Substitutions in a minibinder against the response regulator TmoT

The target is the response regulator protein TmoT from Hyphomicrobiales, or possibly one domain of it: MSEEKSAIAIVDDDDLVRRALCRLVVSLSYRALAFASGEAFLEAIDRDAPLCALVDLHMPDMNGLEVLAALRAHHTSLPAVIITGSDDERMRERCLNAGASAFLKKPLSREAVSAVIEGLR

The starting design is a helical minibinder of 80 residues: MSKKLKKELEKLFEEKLKKVKELLEKHDLDEEEFDDQLAYYISDLKYEAREVGLSKKEAKKFAAESRKKYKKVYKEHKKQ

Backbone model:
């Protein structure tokens, strides 16, 4: 009966990665809300109600850690999942201490993304 | 470009090539699915190239050249 799918925000400055993430999220039966920068995402945060945001760690200008800090300053309950290609456990700890709800290492599988989203619900 | 830097870039390329081959061995991906997964590896490779000293322009070029080579690996795999 519900025609509206829940939305997942995607924040990544790389056009190809953003496209790939959108396709992945749609394949899991969610709507994708794509943003090319942390700034664009934060400007839209009060207008949309996504279940969570998938945020690339390494972006120019405003990186993923800065996005996490901005979300904390907004006092939002929006879960943020940090995505990175790094195997660095220290970076994982930094992201979680900064308020990330989860941490995903690239490359992303449907199963890994689905499990994280389900774990946040 | 120095011989040391070229060697580092070769190592980065080979590390990702190994991951690309593992991906192809474990999954039966069509071209679009492969391109989506490859986007993650190329984005990562570009970042790593900057870490070893390439400029933004150089890293973009290196990543684009590597992408072409990994796509050839995919095409050869699908012919088998």
């Amino acid at each position: 009966m519900s025609e509206e799918k829940s939305a997942i925000a995607i924040v990544d400055d790389d056009d190809l990665v953003r496209r790939a993430l959108c396709r992945l999220v749609v394949s899991l039966s969610y709507r994708a809300l794509a943003f090319a920068s942390g700034e664009a995402f934060l400007e839209a945060i009060d207008r949309d109600a996504p279940l969570c945001a998938l945020v690339d760690l390494h972006m120019p200008d405003m990186n993923g850690l800065e996005v996490l800090a901005a979300l904390r300053a907004h006092h939002t309950s929006l879960p943020a999942v940090i995505i990175t290609g790094s195997d660095d456990e220290r970076m994982r700890e930094r992201c979680l201490n900064a308020g990330a709800s989860a941490f995903l290492k690239k490359p992303l599988s449907r199963e890994a993304v689905s499990a994280v989203i389900e774990g946040l619900r | 470009m120095s011989k040391k830097l070229k060697k580092e870039l070769e190592k980065l390329f080979e590390e990702k090539l190994k991951k690309v081959k593992e991906l192809l061995e474990k999954h039966d991906l069509d071209e679009e699915e492969f391109d989506d997964q490859l986007a993650y590896y190329i984005s990562d490779l570009k970042y790593e190239a900057r870490e070893v000293g390439l400029s933004k322009k150089e890293a973009k070029k290196f990543a684009a050249e590597s992408r072409k080579k990994y796509k050839k690996v995919y095409k050869e795999h699908k012919k088998q």

Structures and outcomes alike come from computation, with nothing measured by experiment.

The binder lays its second helix across a mixed surface. On the target, Leu16, Val17, Ala20 and Leu21 form a hydrophobic helical face beside a loop carrying Lys106, Pro107 and Leu108. Binder Ala39 rests on that face, and Tyr40 spans face and loop. To either side are salt bridges, from binder Glu32 and Asp36 to target Arg23 and from binder Lys46 to target Asp14. Each round starts from the best sequence so far, the working design.

Round 1 makes E32Q, Y40I and D44L, and the predicted effect on binding is strongly unfavorable. The binder no longer docks convincingly, so we have only the old contacts to reason from. Glutamine gives up the charge that paired with target Arg23, and isoleucine may be too short to cover what Tyr40 did, but the three substitutions cannot be separated.

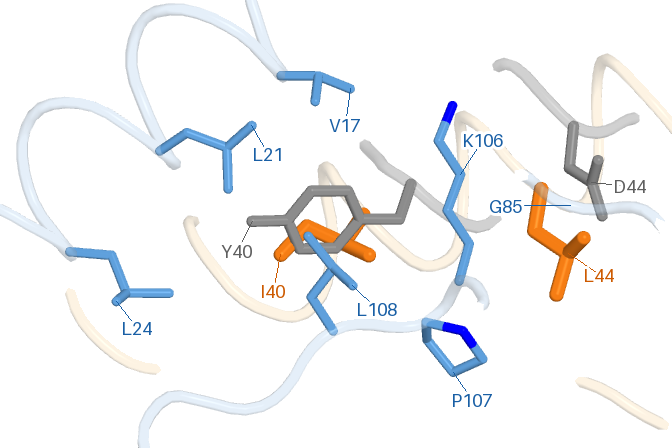
Y40I and D44L, with old side chains in gray and new in orange, beside target Val17, Leu21, Gly85 and Pro107 in blue. Throughout, dashed lines are the polar contacts of just the one model drawn; only those that persist from model to model count as bonds in the text.

In round 2, with E32L, Y41R and K56Y in place, predicted binding rises. Binder Leu32 loses the salt bridge but still lies against target Arg23, plausibly along its aliphatic stem. Binder Arg41 only grazes target Pro107, where the tyrosine packed, and Tyr56, on the third helix, just reaches target Asp13. No single contact clearly explains the gain. All three enter the working design.

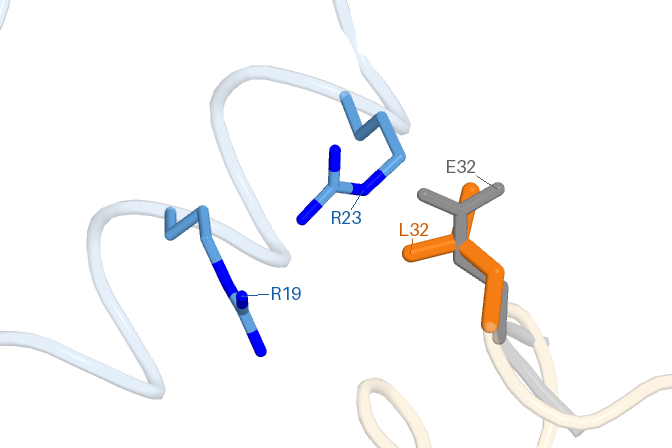
E32L beside target Arg19 and Arg23.

Round 3 tries D36V and Y40V, giving a binder predicted to be far looser than the working design, with no reliable placement. Valine cannot keep the bridge to target Arg23 or match the reach of binder Tyr40. Two beta-branched residues a turn apart may also weaken the helix.

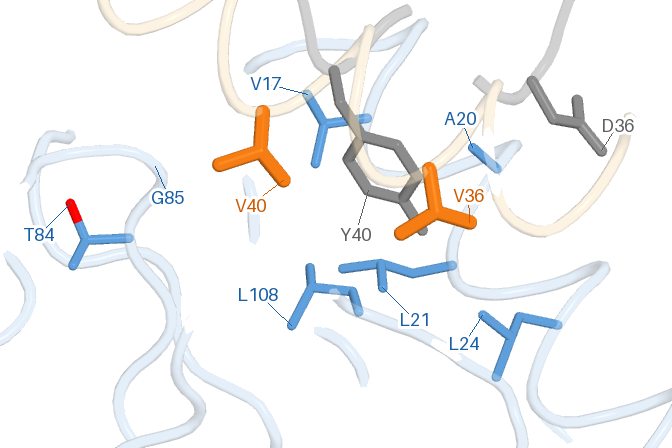
Y40V and D36V near target Val17, Ala20, Leu21 and Leu108.

For predicted binding, the D36I and K46M of round 4 are detrimental. Binder Ile36 extends its packing from target Ala20 to Leu21 and Leu24, but both substitutions remove a salt bridge, and Met46 finds no lasting partner. The binder shifts, pairing its Asp30 with target Arg110 and its Asp35 with target Arg23, while its Tyr40 leaves target Leu21 and its Tyr47 leaves target His58. Apparently the new contacts do not repay the losses.

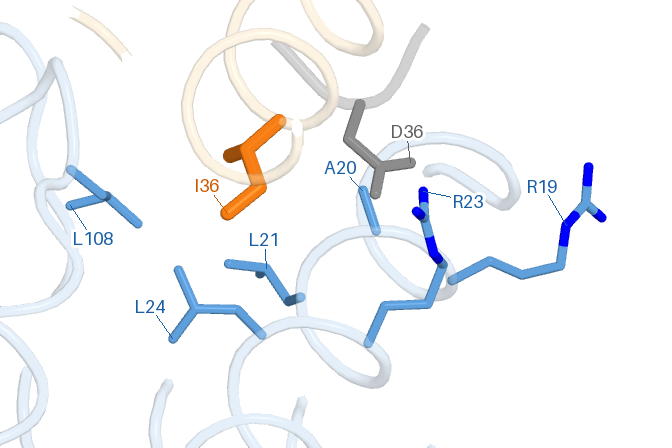
D36I among target Ala20, Leu21, Arg23 and Leu24.

Round 5 brings Y40Q and D44N, and the computed effect on binding is favorable. Binder Gln40 gives up the tyrosine's packing against target Val17 and Leu21, but lies along Pro107 and Leu108 and hydrogen-bonds to the Leu108 backbone. Binder Asn44 trades a contact with target Gly85 for packing and a backbone hydrogen bond at Lys106. Amides seem to suit the exposed main chain of this loop, though I cannot say which matters more. Both are kept.

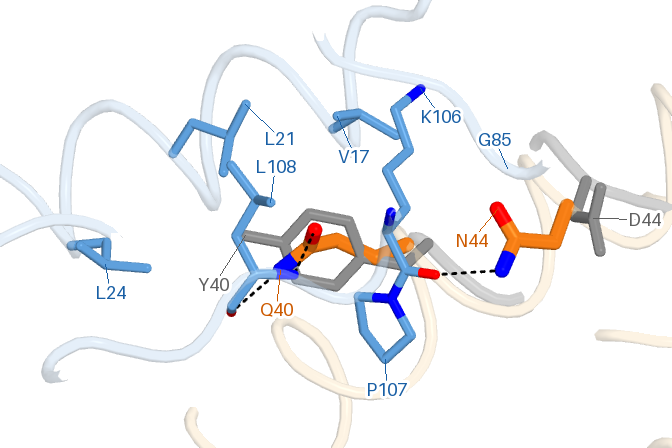
Y40Q and D44N with target Val17, Gly85, Lys106, Pro107 and Leu108.

With L23E, E31D and Y47N in place for round 6, modelled binding falls. Binder Tyr47 was resting on target His58 and Ser86, whereas the smaller asparagine only brushes His58, and binder Gln40 loses its packing against target Leu108. Binder positions 23 and 31 make no sustained target contact, although replacing a leucine with a charge could disturb the binder's own fold.

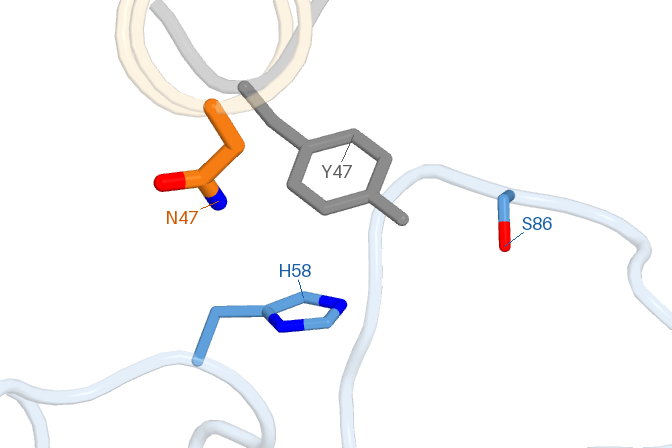
Y47N beside target His58 and Ser86.

Round 7, E14Q with E31D, gives predicted binding on par with the working design, which stays as it is. Both substitutions are conservative, and neither binder position engages the target before or after.

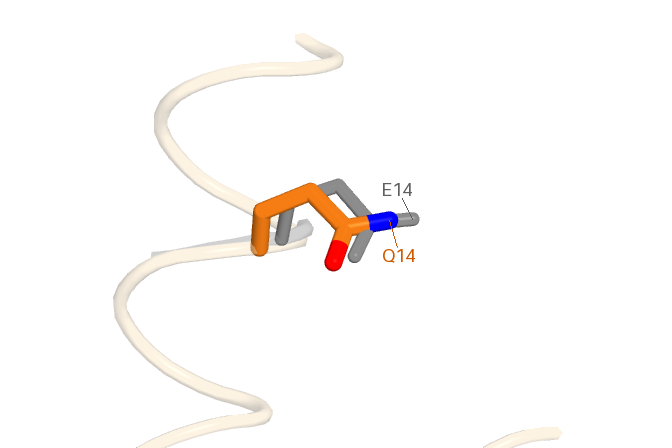
E14Q, with no target residue near enough to draw.

In round 8, K4E and Y47N together are detrimental to predicted binding. Again the asparagine keeps only a glancing contact with target His58 and none with Ser86. Binder position 4 stays off the interface, but an indirect cost from reversing its charge cannot be excluded.

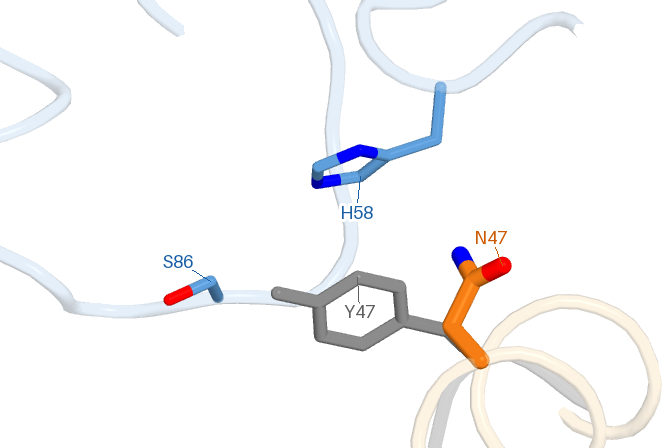
Y47N with target His58 and Ser86.

Round 9 pairs K46T with R67M, and the expected effect on binding is very unfavorable. Binder Thr46 loses the bridge to target Asp14, and Met67, on the third helix, scarcely reaches target Leu16, where the arginine packed. Binder Ser43 now presses against target Lys106, but Asn44 loses its hydrogen bond to that residue's backbone. Any of these losses could contribute.

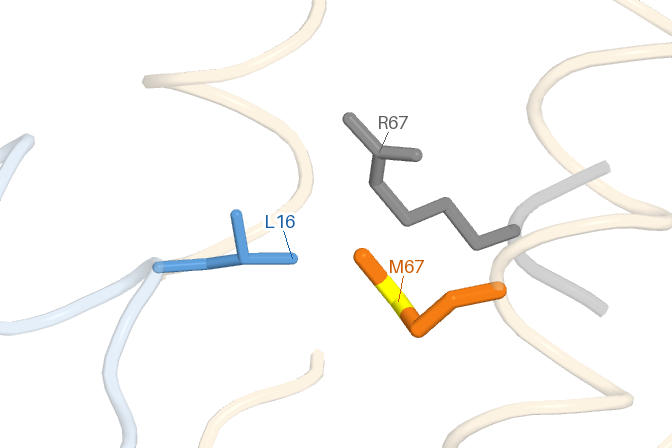
R67M next to target Leu16.

With E31D and Y47N in place in round 10, predicted binding stays level, and neither is adopted. The contacts with target His58 and Ser86 dwindle just as before, now without an evident cost. So the loss of binder Tyr47 cannot safely be blamed for rounds 6 and 8, where L23E and K4E may have played a part.

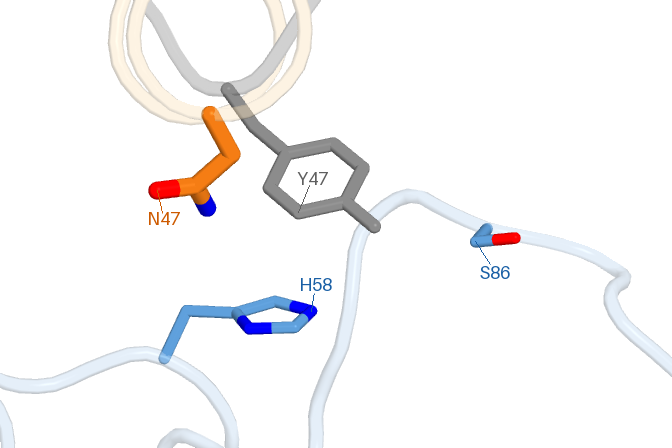
Y47N near target His58 and Ser86.

Round 11 combines D36E, A39M and N44G, and the binder is expected to be far looser, with no trustworthy docked position. Binder Ala39 sat against target Leu16 and Val17, where methionine may not fit. Glycine removes the amide that bonded to target Lys106 and tends to destabilize helices, while glutamate keeps the charge facing target Arg23 but changes its reach.

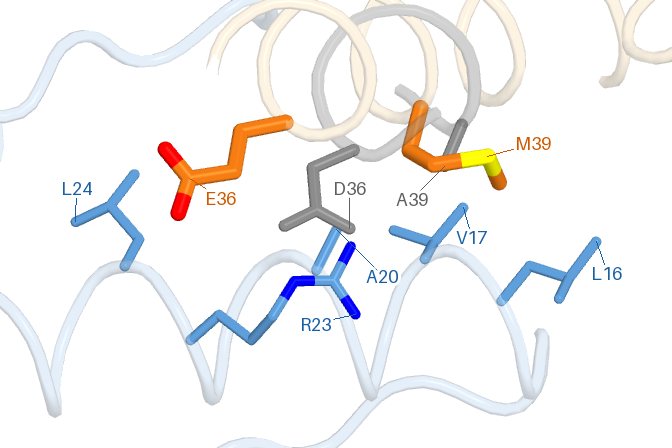
A39M and D36E beside target Leu16, Val17, Ala20 and Arg23.

For modelled binding, L32M and Y47F in round 12 are neutral. Methionine lies against target Arg23 as leucine did, and phenylalanine keeps target His58 while letting go of Ser86. The tyrosine hydroxyl looks dispensable here. The working design is unchanged.

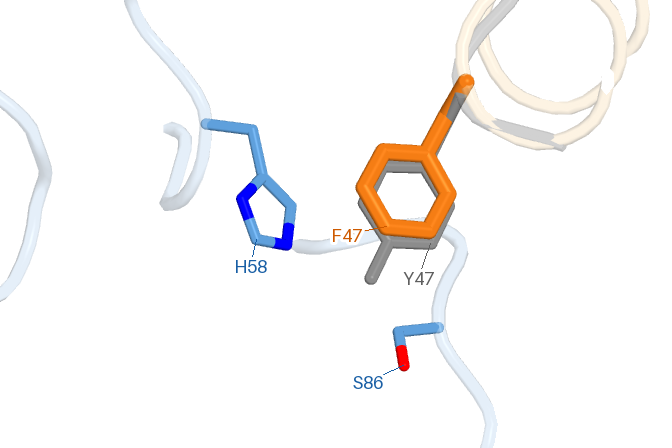
Y47F beside target His58 and Ser86.

Round 13 makes Y47F and Y56F, with a strongly unfavorable predicted effect on binding. Binder Phe47 again holds target His58, but Phe56 loses the tyrosine's faint contacts with target Asp13 and Pro60. The binder moves, so that its Gln40 stops packing against target Leu108 and its Arg67 leaves target Leu16. Since Y47F was tolerated in round 12, suspicion falls on Y56F or the combination, though such light contacts hardly explain so large a drop.

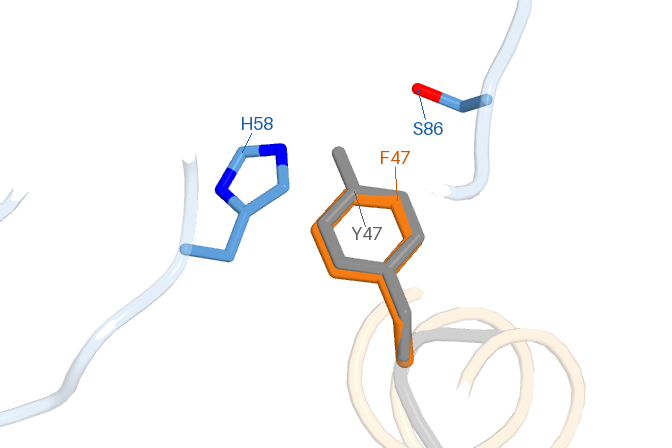
Y47F with target His58 and Ser86.

With A39S and K46R in place in round 14, computed binding falls steeply, and the complex is no longer well defined. Both substitutions look mild. Yet serine puts a hydroxyl against hydrophobic target Leu16 and Val17, and arginine changes the shape of the charge offered to target Asp14. Either might be responsible.

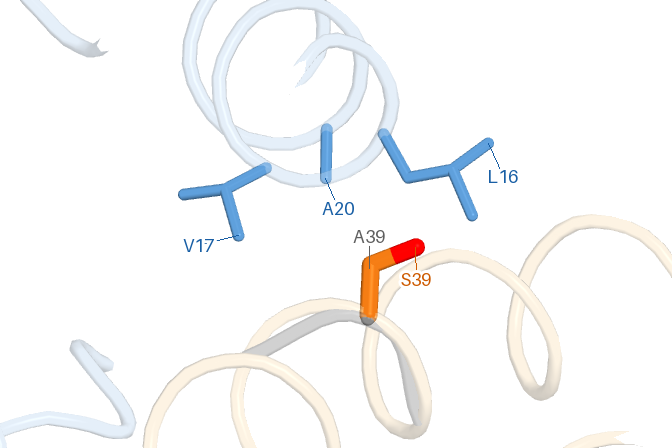
A39S, laid onto the earlier design's pose, beside target Leu16, Val17 and Ala20.

Round 15 tries S43Y and K46H, and the binder is predicted to be much looser, again without a dependable placement. Binder Ser43 was hydrogen-bonded to target Lys106, and a tyrosine there may crowd the interface. Histidine, shorter than lysine and mostly uncharged, is probably a poor partner for target Asp14.

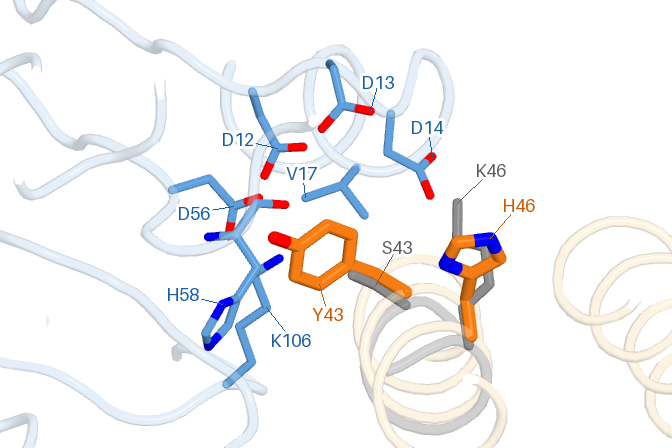
S43Y and K46H, laid onto the earlier design's pose, near target Asp14, Val17, His58 and Lys106.

In round 16, L32F and R41D are severely detrimental to predicted binding, and the docking becomes uncertain. In the working design, binder Leu32 rests on target Arg23, and binder Arg41 has by now settled against target Pro107. Aspartate lacks the long stem for that packing and reverses the charge, while a rigid ring may fit position 32 less well than leucine or methionine.

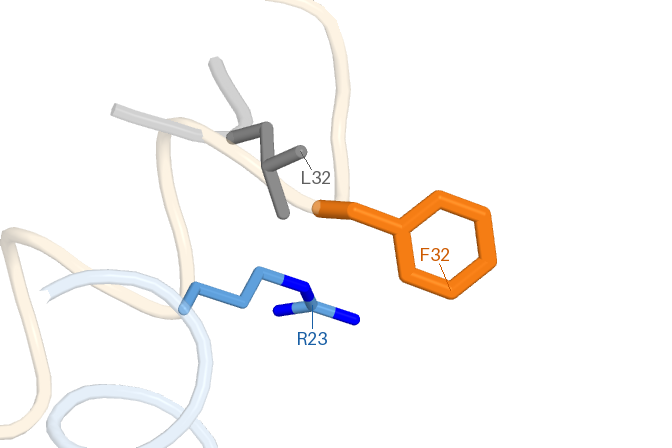
L32F beside target Arg23.

Round 17 introduces R41F and R67F, and the modelled effect on binding is very unfavorable. Binder Phe67 still contacts target Leu16, but Phe41 comes away from target Pro107, and binder Gln40 loses its packing against target Leu108. The contacts point toward position 41, although tyrosine packed there at the start, so a ring as such is unlikely to be the whole explanation.

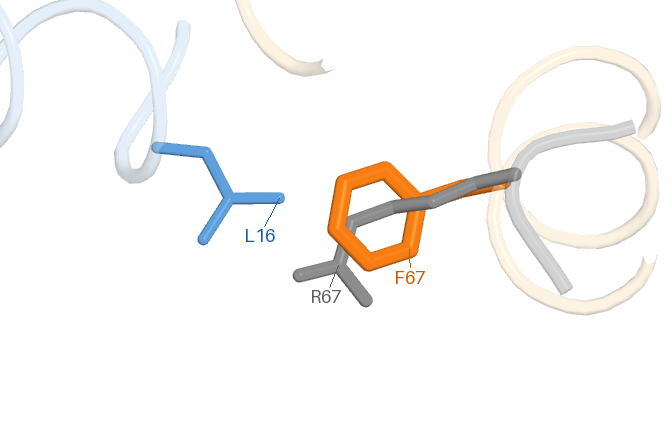
R67F next to target Leu16.

With D36F and N44Y in place in round 18, predicted binding rises. Binder Phe36 gives up the bridge to target Arg23 and nestles among Ala20, Leu21, Leu24, Leu108 and Val113. The binder shifts, so that its Asp30 pairs with target Arg110 and its Glu33 hydrogen-bonds to that residue's backbone. There are costs: binder Tyr44 has no stable contact, the hydrogen bonds from positions 43 and 44 to target Lys106 go, and binder Gln40 and Tyr47 stop packing against target Leu108 and His58, respectively. Burial of the phenyl ring is the likeliest source of the gain, but neither substitution is tested alone. Both are kept.

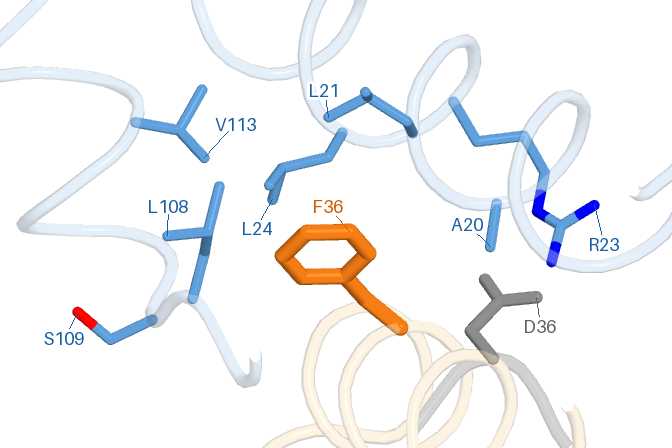
D36F among target Ala20, Leu21, Leu24, Leu108 and Val113.

This is the best design of the run, predicted to bind far better than the start, from which it differs by E32L, D36F, Y40Q, Y41R, D44Y and K56Y: MSKKLKKELEKLFEEKLKKVKELLEKHDLDELEFDFQLAQRISYLKYEAREVGLSYKEAKKFAAESRKKYKKVYKEHKKQ

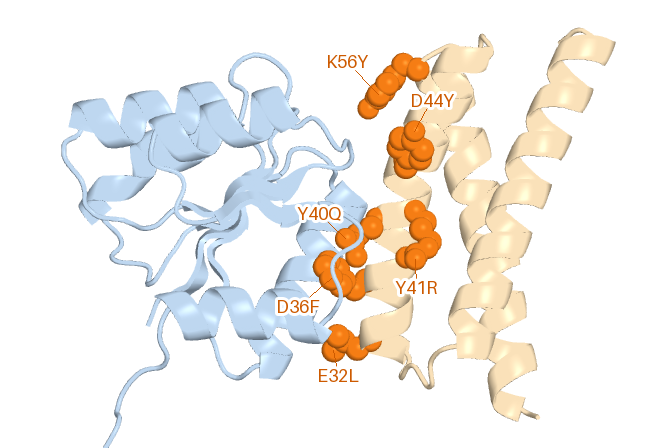
The final complex, with the target in pale blue, the binder in pale orange and the side chains that differ from the start as orange spheres.

What the predictions favor against TmoT is a helix that meets the target's helical face with hydrophobic side chains and its loop backbone with amides. On the binder, that means leucine or methionine at 32 against target Arg23, phenylalanine at 36 in the patch around target Leu24 and Val113, and a small alanine at 39, with Ile42 and Arg67 helping to cover target Leu16. Binder Gln37 and Gln40 bond to the backbone of target Leu108, and Arg41 lies on target Pro107. Polar contacts hold the ends, binder Asp30 and Glu33 at target Arg110, and binder Ser43 and Lys46 at target Asp14. Binder positions 44 and 47 carry little of the final interface.

The predictions argue against replacing binder Lys46, since every variant that does so fares worse. They also discourage branched aliphatic residues at 40, bulk at 39 or 43, serine at 39, aspartate or phenylalanine at 41, and phenylalanine at 32 or 56. Each of these substitutions comes in company with others, so each is a reason for caution rather than a proven fault.